Nanobody mutations on the surface of a Hamiltosporidium Sm-like protein

How can one small surface satisfy greasy, charged and polar neighbors at once? The target is a putative U6 snRNA-associated Sm-like protein from Hamiltosporidium, and the site studied here poses that problem. Its V44, F54, I15 and L70 offer hydrophobic surface, yet lysines K11, K13, K46, K69 and K71 lie among them, along with acidic E16, E26 and E56 and polar N14, Q28 and T42. A binder has to cover the greasy parts without leaving charges badly matched.

Target sequence: MYPLTLIRISKGKNIEVELKNNDIYEGQLIECDLLMNMHLSTVVVKSLSKDPYFLEDCFLKGSVIKFVKLKENAMNKQEILEKRSQKNKVK

The binder is a nanobody, which meets the target mainly through three loops, CDR1 to CDR3. Residues in both chains are numbered sequentially along the sequences shown.

Starting nanobody: QVQLQESGGGLVQPGGSLRLSCAASGFTFSSANMRWYRQAPGEEREFVAFIYRDGSLTNYADSVKGRFTISRDNGKNTLYLQMNSLKPEDTAVYFCVAFRFGYDPSWGQGTQVTVSS

Structure prediction before any mutation:
């Protein structure tokens, strides 16, 4: 599982979240709190046993999340550090 | 570099039809979920239609269900919106939007659709 900081700076991006029941939620990350509770929008839910379906909004408790998949090439090291630095400056 | 170019907009009478196209380049089109949004003057952008990357799943705003059909041709890197039974309320700039894994949404420039008698 990625560090929470990397997940939180992915706000606005399309991500994949795999739940402990092995369902995959693909959607735009709107919010992620410090407990890894997530609000995703425009979500496609995929499972091995049934056809994919659409959810306009989805709220996931961090406790049901197994993995968050982020695209490493889309978030280079410098971009990640700049985003973290900007957030820390607010303190 | 991601490029999304909409076309097919224009002036049409109420009850008429238009087919919008969106040509995509600079990314793997078949790996992106695609949407149409629209924006009328003085309004916020409004969701119109969604299609999953392989074309197997679609969803529509209630205001366009039964009148609009979203489709895609992954072999031609093109997204479509067939708009039938057009109403003056459908007047807007229509945008093609790509949702790629790990990126912010990518927006086209938009195409004007005007429905007026």

Structures and binding effects here are all computed, so experiments might disagree. Each step below tests mutations on the working design, meaning the best nanobody so far.

Step 1. What happens when Y52W in CDR2 is combined with P105Q in CDR3? Result: predicted affinity decreases by a large margin, so the working design stays unchanged. Binder Y52 packs against the target's V44, while P105 only grazes G12 and Q28. The model places neither new side chain reliably, so the contacts do not explain the drop, and the pair cannot show which mutation is responsible.

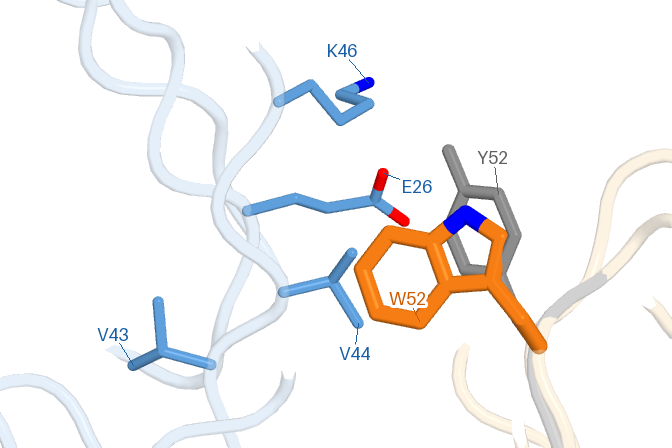
Close-up of Y52W laid onto the earlier design's pose, with the old side chain gray, the new one orange, and target residues E26, V43, V44 and K46 blue. Each close-up shows one of several predicted models, with close polar atoms joined by dashes; the discussion ignores those that don't recur across predictions.

Step 2. How does the working design respond to Y52I in CDR2 plus F101R in CDR3? Result: the pair is expected to hurt, and it is not kept. Binder F101 covers the target's I15, E16, K69, L70 and K71, and Y52 again sits on V44. No dependable position emerges for I52 or R101. One likely problem is that R101 puts positive charge near K69 and K71, though the two effects are not separated.

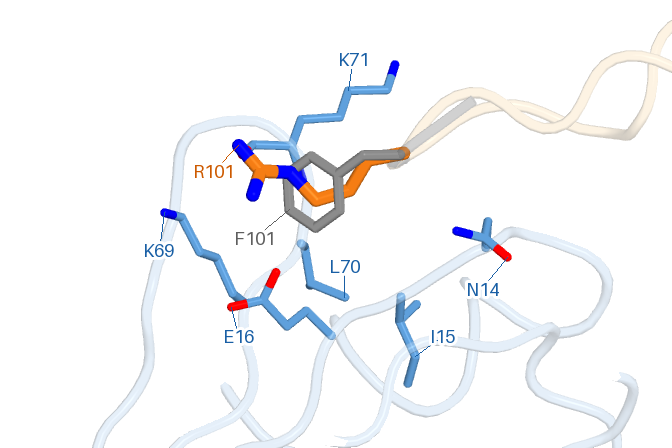
Close-up of F101R with target residues N14, I15, E16, K69, L70 and K71.

Step 3. Do F99R and R100T, neighbors in CDR3, improve the fit? Result: the double mutant is computed to be strongly unfavorable and is dropped. Before the change, both binder residues make only slight contact with the target, F99 near N14 and Q28, R100 near N14. The new side chains have no trustworthy placement, so the old contacts give little clue to the size of the loss.

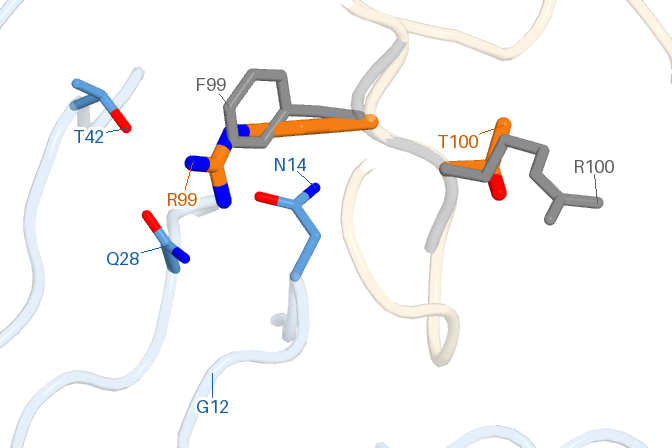
Close-up of F99R and R100T laid onto the earlier design's pose, with target residues G12, N14, Q28 and T42.

Step 4. What is the effect of F50L in CDR2 together with Y103R in CDR3? Result: this is expected to be a much weaker binder, and the working design stands. F50 packs on the target's V44 and F54. Y103 packs on K71 and pairs backbone to backbone with N14. The variant's contacts are uncertain, but an arginine near K71 probably meets like charge, and leucine offers less surface than phenylalanine.

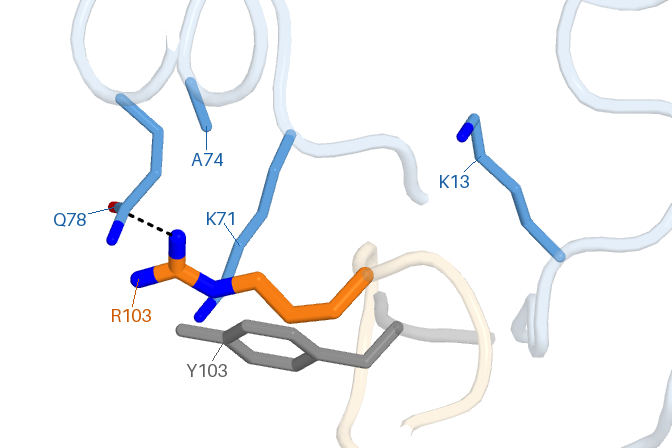
Close-up of Y103R with target residues K13, K71, A74 and Q78.

Step 5. Can CDR2 accept Y52S and N59K? Result: predicted affinity decreases, and neither mutation is carried forward. The starting residues rest on hydrophobic target surface, Y52 on V44 and N59 on F54. Neither replacement is positioned with confidence. Serine is far smaller than tyrosine, so lost coverage of V44 is a plausible contributor, but N59K may matter as well.

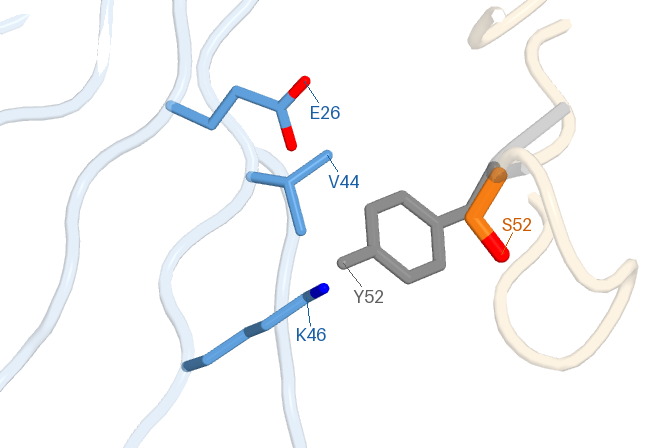
Close-up of Y52S with target residues E26, V44 and K46.

Step 6. D104 in CDR3 forms part of the binder's charged edge; what does D104R do? Result: the mutation is computed to be favorable, and R104 joins the working design. D104 has a salt bridge with the target's K13, which R104 gives up, ending close to that like charge. In return its side chain hydrogen-bonds to the backbone of K11 and packs on G12 and K13. Elsewhere, binder R35 gains a salt bridge with E56 and P105 packs on Q28. Simple charge matching would not forecast this; the longer side chain's extra contacts may compensate.

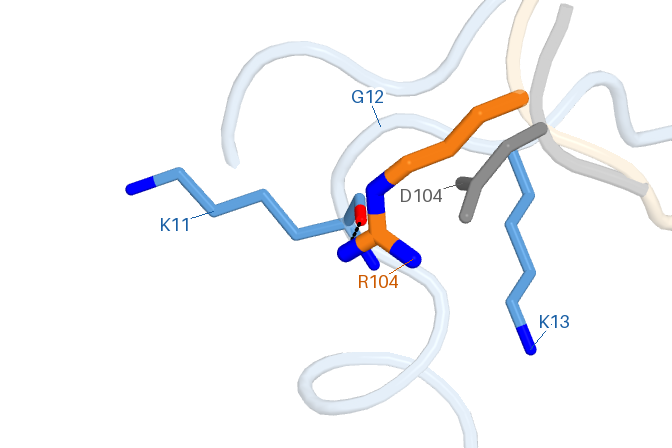
Close-up of D104R with target residues K11, G12 and K13.

Step 7. What does R53S in CDR2 do on its own? Result: the mutant is expected to be a weaker binder, so R53 remains. Arginine 53 forms a salt bridge with the target's E26, although it also lies near the positive K46. Serine 53 keeps no steady contact with the target. Losing the attraction to E26 is the likely reason, as serine is short and uncharged.

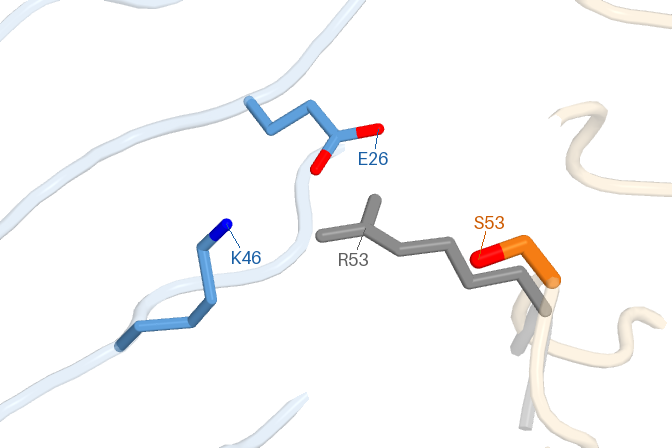
Close-up of R53S with target residues E26 and K46.

Step 8. How do F101N and P105Q, both in CDR3, behave together? Result: the pair is expected to hurt badly and is rejected. In the working design, F101 packs on the target's I15, K69, L70 and K71, and P105 on Q28. Where N101 and Q105 settle is unclear. Asparagine is smaller and more polar than phenylalanine, which probably suits I15 and L70 poorly, but P105Q could share the blame.

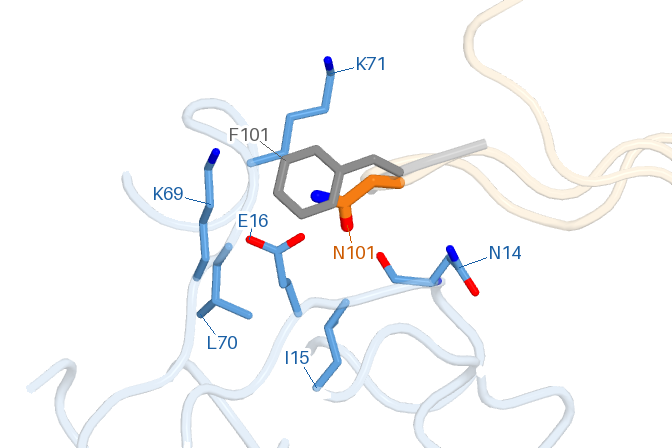
Close-up of F101N laid onto the earlier design's pose, with target residues N14, I15, E16, K69, L70 and K71.

Step 9. What if P105 alone becomes serine, P105S? Result: predicted affinity stays about the same, and the working design keeps its proline. The packing of P105 on the target's Q28 gives way to a slight touch on N14. Other binder residues shift too: Y103 gains a backbone hydrogen bond to N14, while R35 loses its hydrogen bond to T42. These gains and losses may roughly cancel.

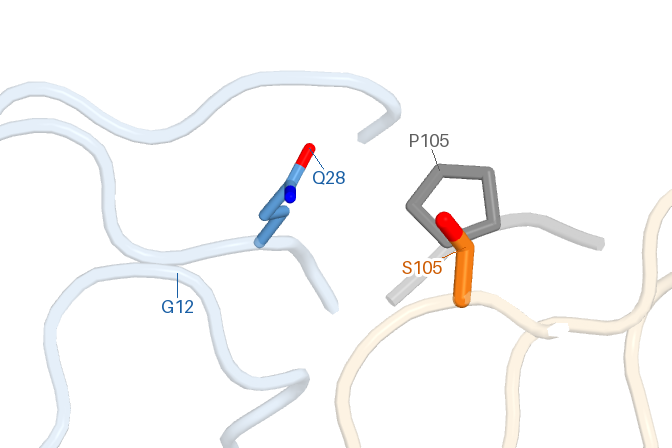
Close-up of P105S with target residues G12 and Q28.

Step 10. What follows from N33M in CDR1 plus F99N in CDR3? Result: predicted affinity increases, and M33 and N99 both enter the working design. N33 gives up a hydrogen bond to the target's E26, and M33 makes only light contact with N14, E26, T42 and V44. F99 leaves T42, while N99 packs on N14 and hydrogen-bonds to it. A polar side chain plausibly suits polar N14, but the pair does not reveal how the benefit divides.

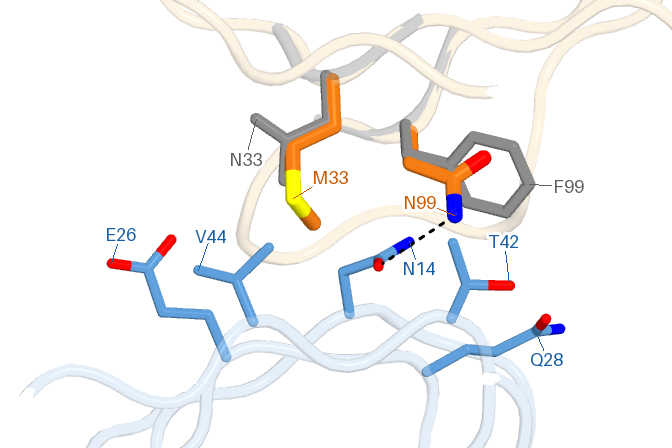
Close-up of F99N and N33M with target residues N14, E26, Q28, T42 and V44.

Step 11. Is threonine a fair substitute at position 99, as N99T? Result: the change is computed to be unfavorable, so N99 stays. T99 still packs on the target's N14 but loses the hydrogen bond. Y52 also stops packing on E26, and the backbone hydrogen bond from Y103 to N14 disappears. Together these losses fit the decline, though they do not show which one counts most.

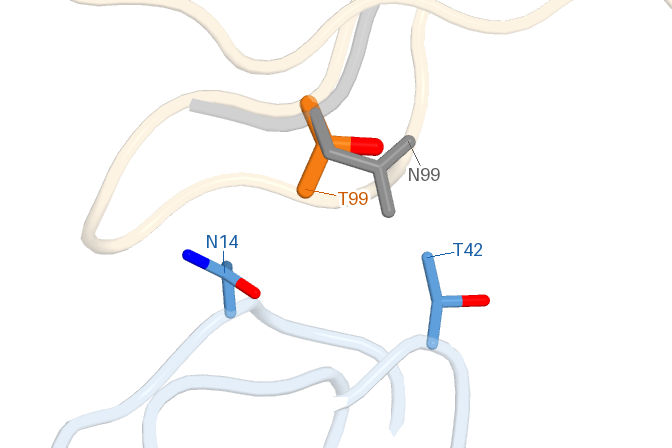
Close-up of N99T with target residues N14 and T42.

Step 12. Do R53Q in CDR2 and F101L in CDR3 make gentler replacements? Result: the pair is expected to be a weaker binder, and the working design does not change. Q53 trades the salt bridge with the target's E26 for a hydrogen bond. L101 still packs on I15 and K69 but no longer on L70 or K71. Reduced charge and a smaller hydrophobic side chain both offer plausible reasons, and nothing here separates them.

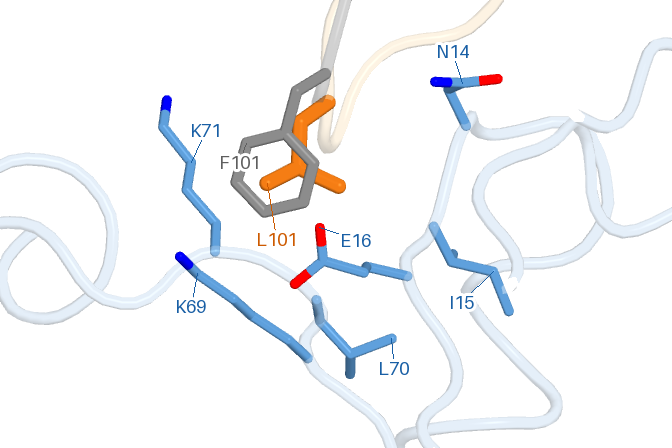
Close-up of F101L with target residues N14, I15, E16, K69, L70 and K71.

Step 13. What do N99I and R104P do to CDR3? Result: predicted affinity drops sharply, and both are discarded. I99 packs on the target's N14 without the former hydrogen bond. P104 merely brushes G12 and K13, where R104 packs on both and hydrogen-bonds to the backbone of K11. Proline lacks arginine's long, polar side chain, a likely handicap, but I99 may contribute as much.

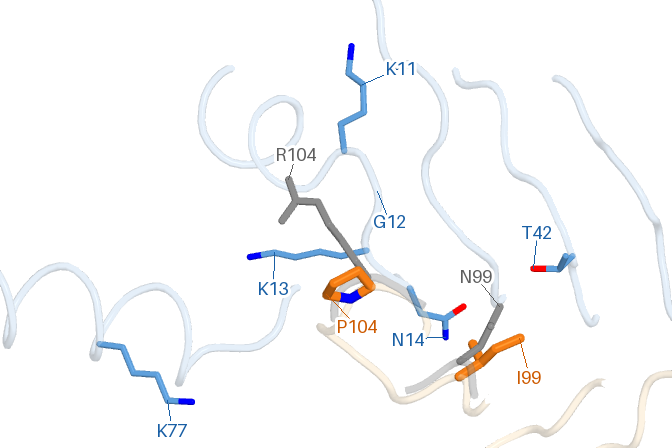
Close-up of R104P and N99I with target residues K11, G12, K13, N14, T42 and K77.

Step 14. How does serine fare at position 99, as N99S? Result: the prediction is essentially unchanged, so N99 is retained. S99 has only faint contact with the target's N14, losing the hydrogen bond and the packing, and Y103 loses its backbone hydrogen bond to N14. Because threonine loses the same hydrogen bonds yet scores lower in step 11, those bonds alone do not account for threonine's decline.

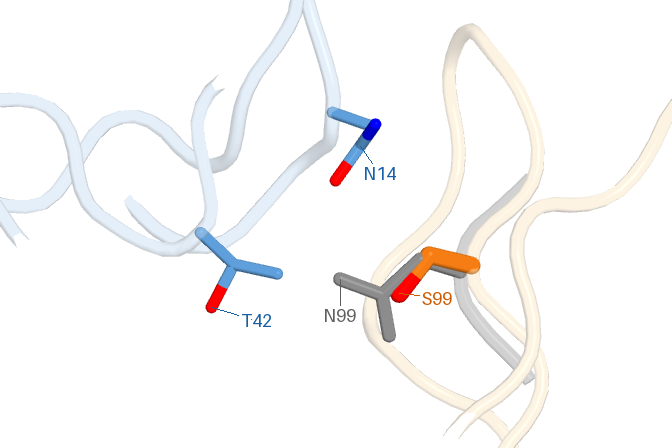
Close-up of N99S with target residues N14 and T42.

Step 15. What does trimming CDR2 with L57G do alongside G102A in CDR3? Result: this double mutant is computed to be highly unfavorable and goes no further. L57 packs on the target's V44, Y53 and F54; G57 keeps no lasting contact. A102 preserves the backbone pairing with N14 and even packs on K71. Lost hydrophobic cover at position 57 is the likelier cause, but the pair does not prove it.

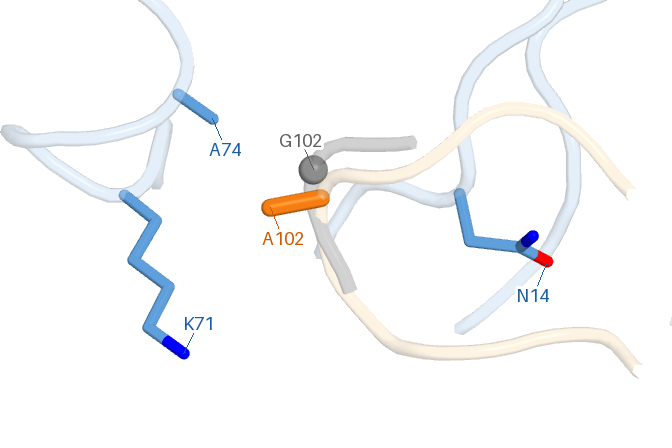
Close-up of G102A with target residues N14, K71 and A74.

Step 16. Can Y52R in CDR2 work with N99I in CDR3? Result: the combination is expected to hurt severely, leaving the working design in place. Y52 packs on the target's E26 and V44 and hydrogen-bonds to E26, while N99 packs on and hydrogen-bonds to N14. The new side chains cannot be placed with confidence. An arginine might have been attracted to E26, so charge alone does not explain the outcome.

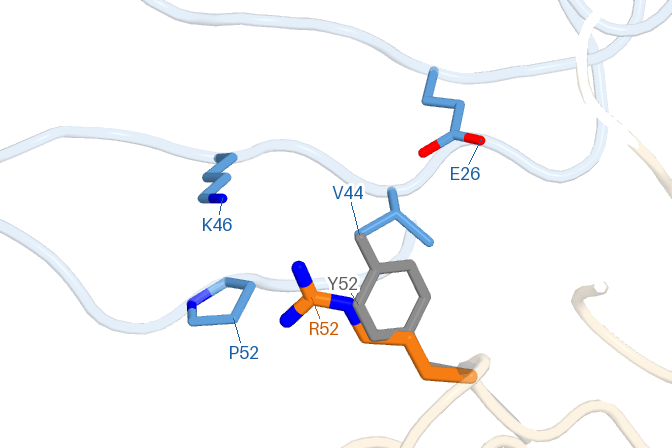
Close-up of Y52R with target residues E26, V44, K46 and P52.

Step 17. Does keeping the charge with R53K, while adding N59L, preserve CDR2's role? Result: predicted affinity decreases, and the working design keeps R53 and N59. K53 maintains the salt bridge with the target's E26, and L59 still packs on F54. The one recorded loss is the packing of L57 on F54. That may contribute, but the contacts offer no full explanation.

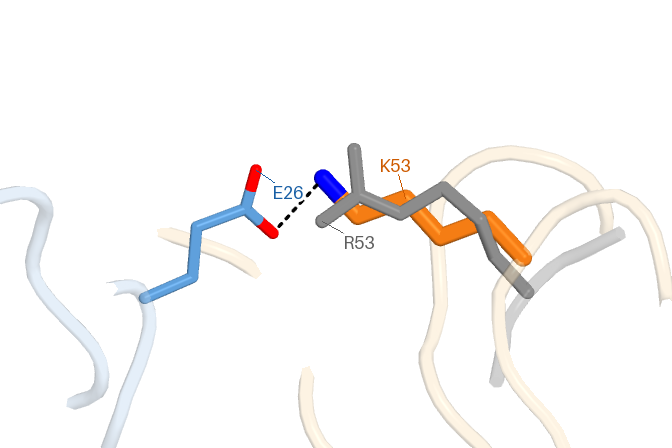
Close-up of R53K with target residue E26.

Step 18. What happens in CDR3 with R100T plus Y103G? Result: the pair is expected to be a weaker binder and is set aside. Position 100 only skims the target's N14 before and after. G103 keeps the backbone pairing with N14 but loses another backbone hydrogen bond to it and the packing on K71. N99 also lets go of N14. Glycine has no side chain to cover K71, a plausible part of the loss.

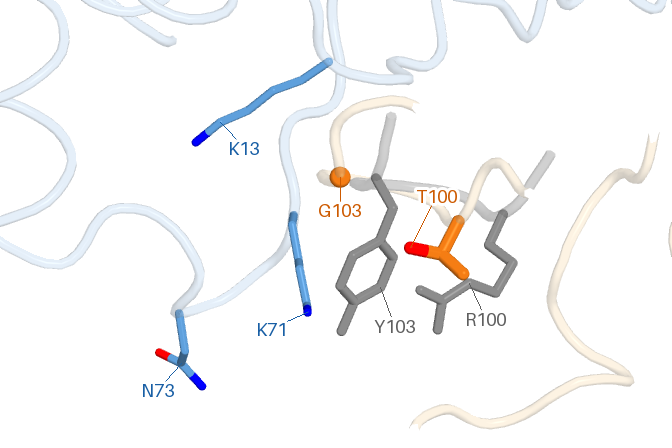
Close-up of Y103G and R100T with target residues K13, K71 and N73.

Step 19. What do R35L in CDR1 and R100I in CDR3 do together? Result: the pair is computed to be favorable, and L35 and I100 become part of the working design. L35 still packs on the target's T42 but gives up R35's hydrogen bond, while N99 gains one to T42. I100, like R100, makes little contact with N14. Framework residue F47 now packs on F54 and E56. That added hydrophobic contact may help, but the two mutations' shares remain unknown.

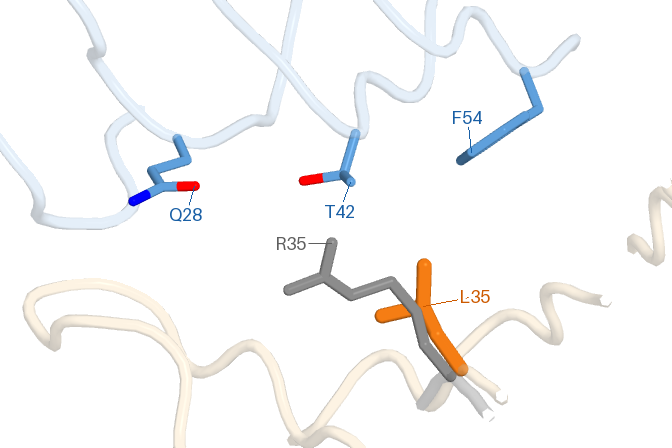
Close-up of R35L with target residues Q28, T42 and F54.

The overall best is therefore the design from step 19, carrying N33M, R35L, F99N, R100I and D104R. It is predicted to bind far more strongly than the starting nanobody, and its modelled interface is confident.

Final nanobody: QVQLQESGGGLVQPGGSLRLSCAASGFTFSSAMMLWYRQAPGEEREFVAFIYRDGSLTNYADSVKGRFTISRDNGKNTLYLQMNSLKPEDTAVYFCVANIFGYRPSWGQGTQVTVSS

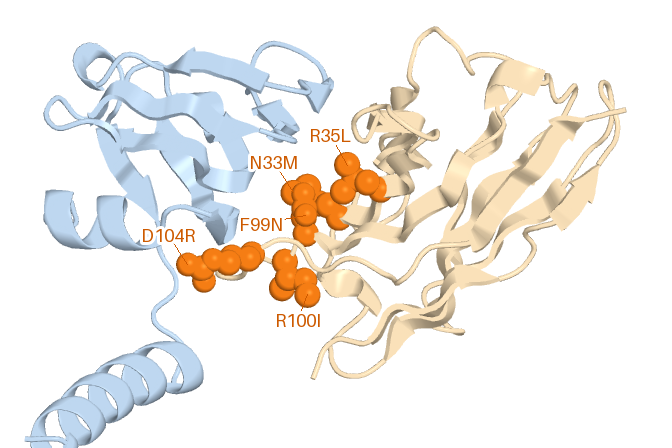
The whole final complex, with the target pale blue, the binder pale orange, and side chains that differ from the start shown as orange spheres.

What does this target want from a binder? The predictions favor hydrophobic cover over V44 and F54, supplied by binder F50 and L57, with F47 joining in the final design. F50L and L57G both appear in strongly losing pairs, which supports keeping large side chains there without proving it. F101 serves the surface formed by I15, K69, L70 and K71. Arginine, asparagine and leucine at 101 all fall in losing pairs, so a large aromatic looks the safest choice.

Near E26, position 53 favors arginine. Serine alone is predicted to hurt, while the glutamine and lysine variants lose only in company, and lysine keeps the salt bridge. Y52 is also best left alone for now: tryptophan, isoleucine, serine and arginine all sit in losing pairs, though none is tested by itself. N59 carries similar doubt, with lysine and leucine both in losing pairs.

Around N14, the predictions favor a small polar residue at 99. Asparagine and serine come out about equal, threonine is worse, and isoleucine appears only in strongly losing pairs. G102 and Y103 supply backbone hydrogen bonds to N14, and Y103R and Y103G both belong to losing pairs. At 104, arginine beats aspartate despite nearby K13, a warning against designing by charge alone. Position 105 tolerates serine.

Hydrophobic M33 and L35 are favored beside V44 and T42, but each arrives with a partner, as does I100, so their separate worth is unsettled. The main things to avoid are shrinking the hydrophobic contacts, removing the positive charge facing E26, and placing a bulky hydrophobic residue at 99.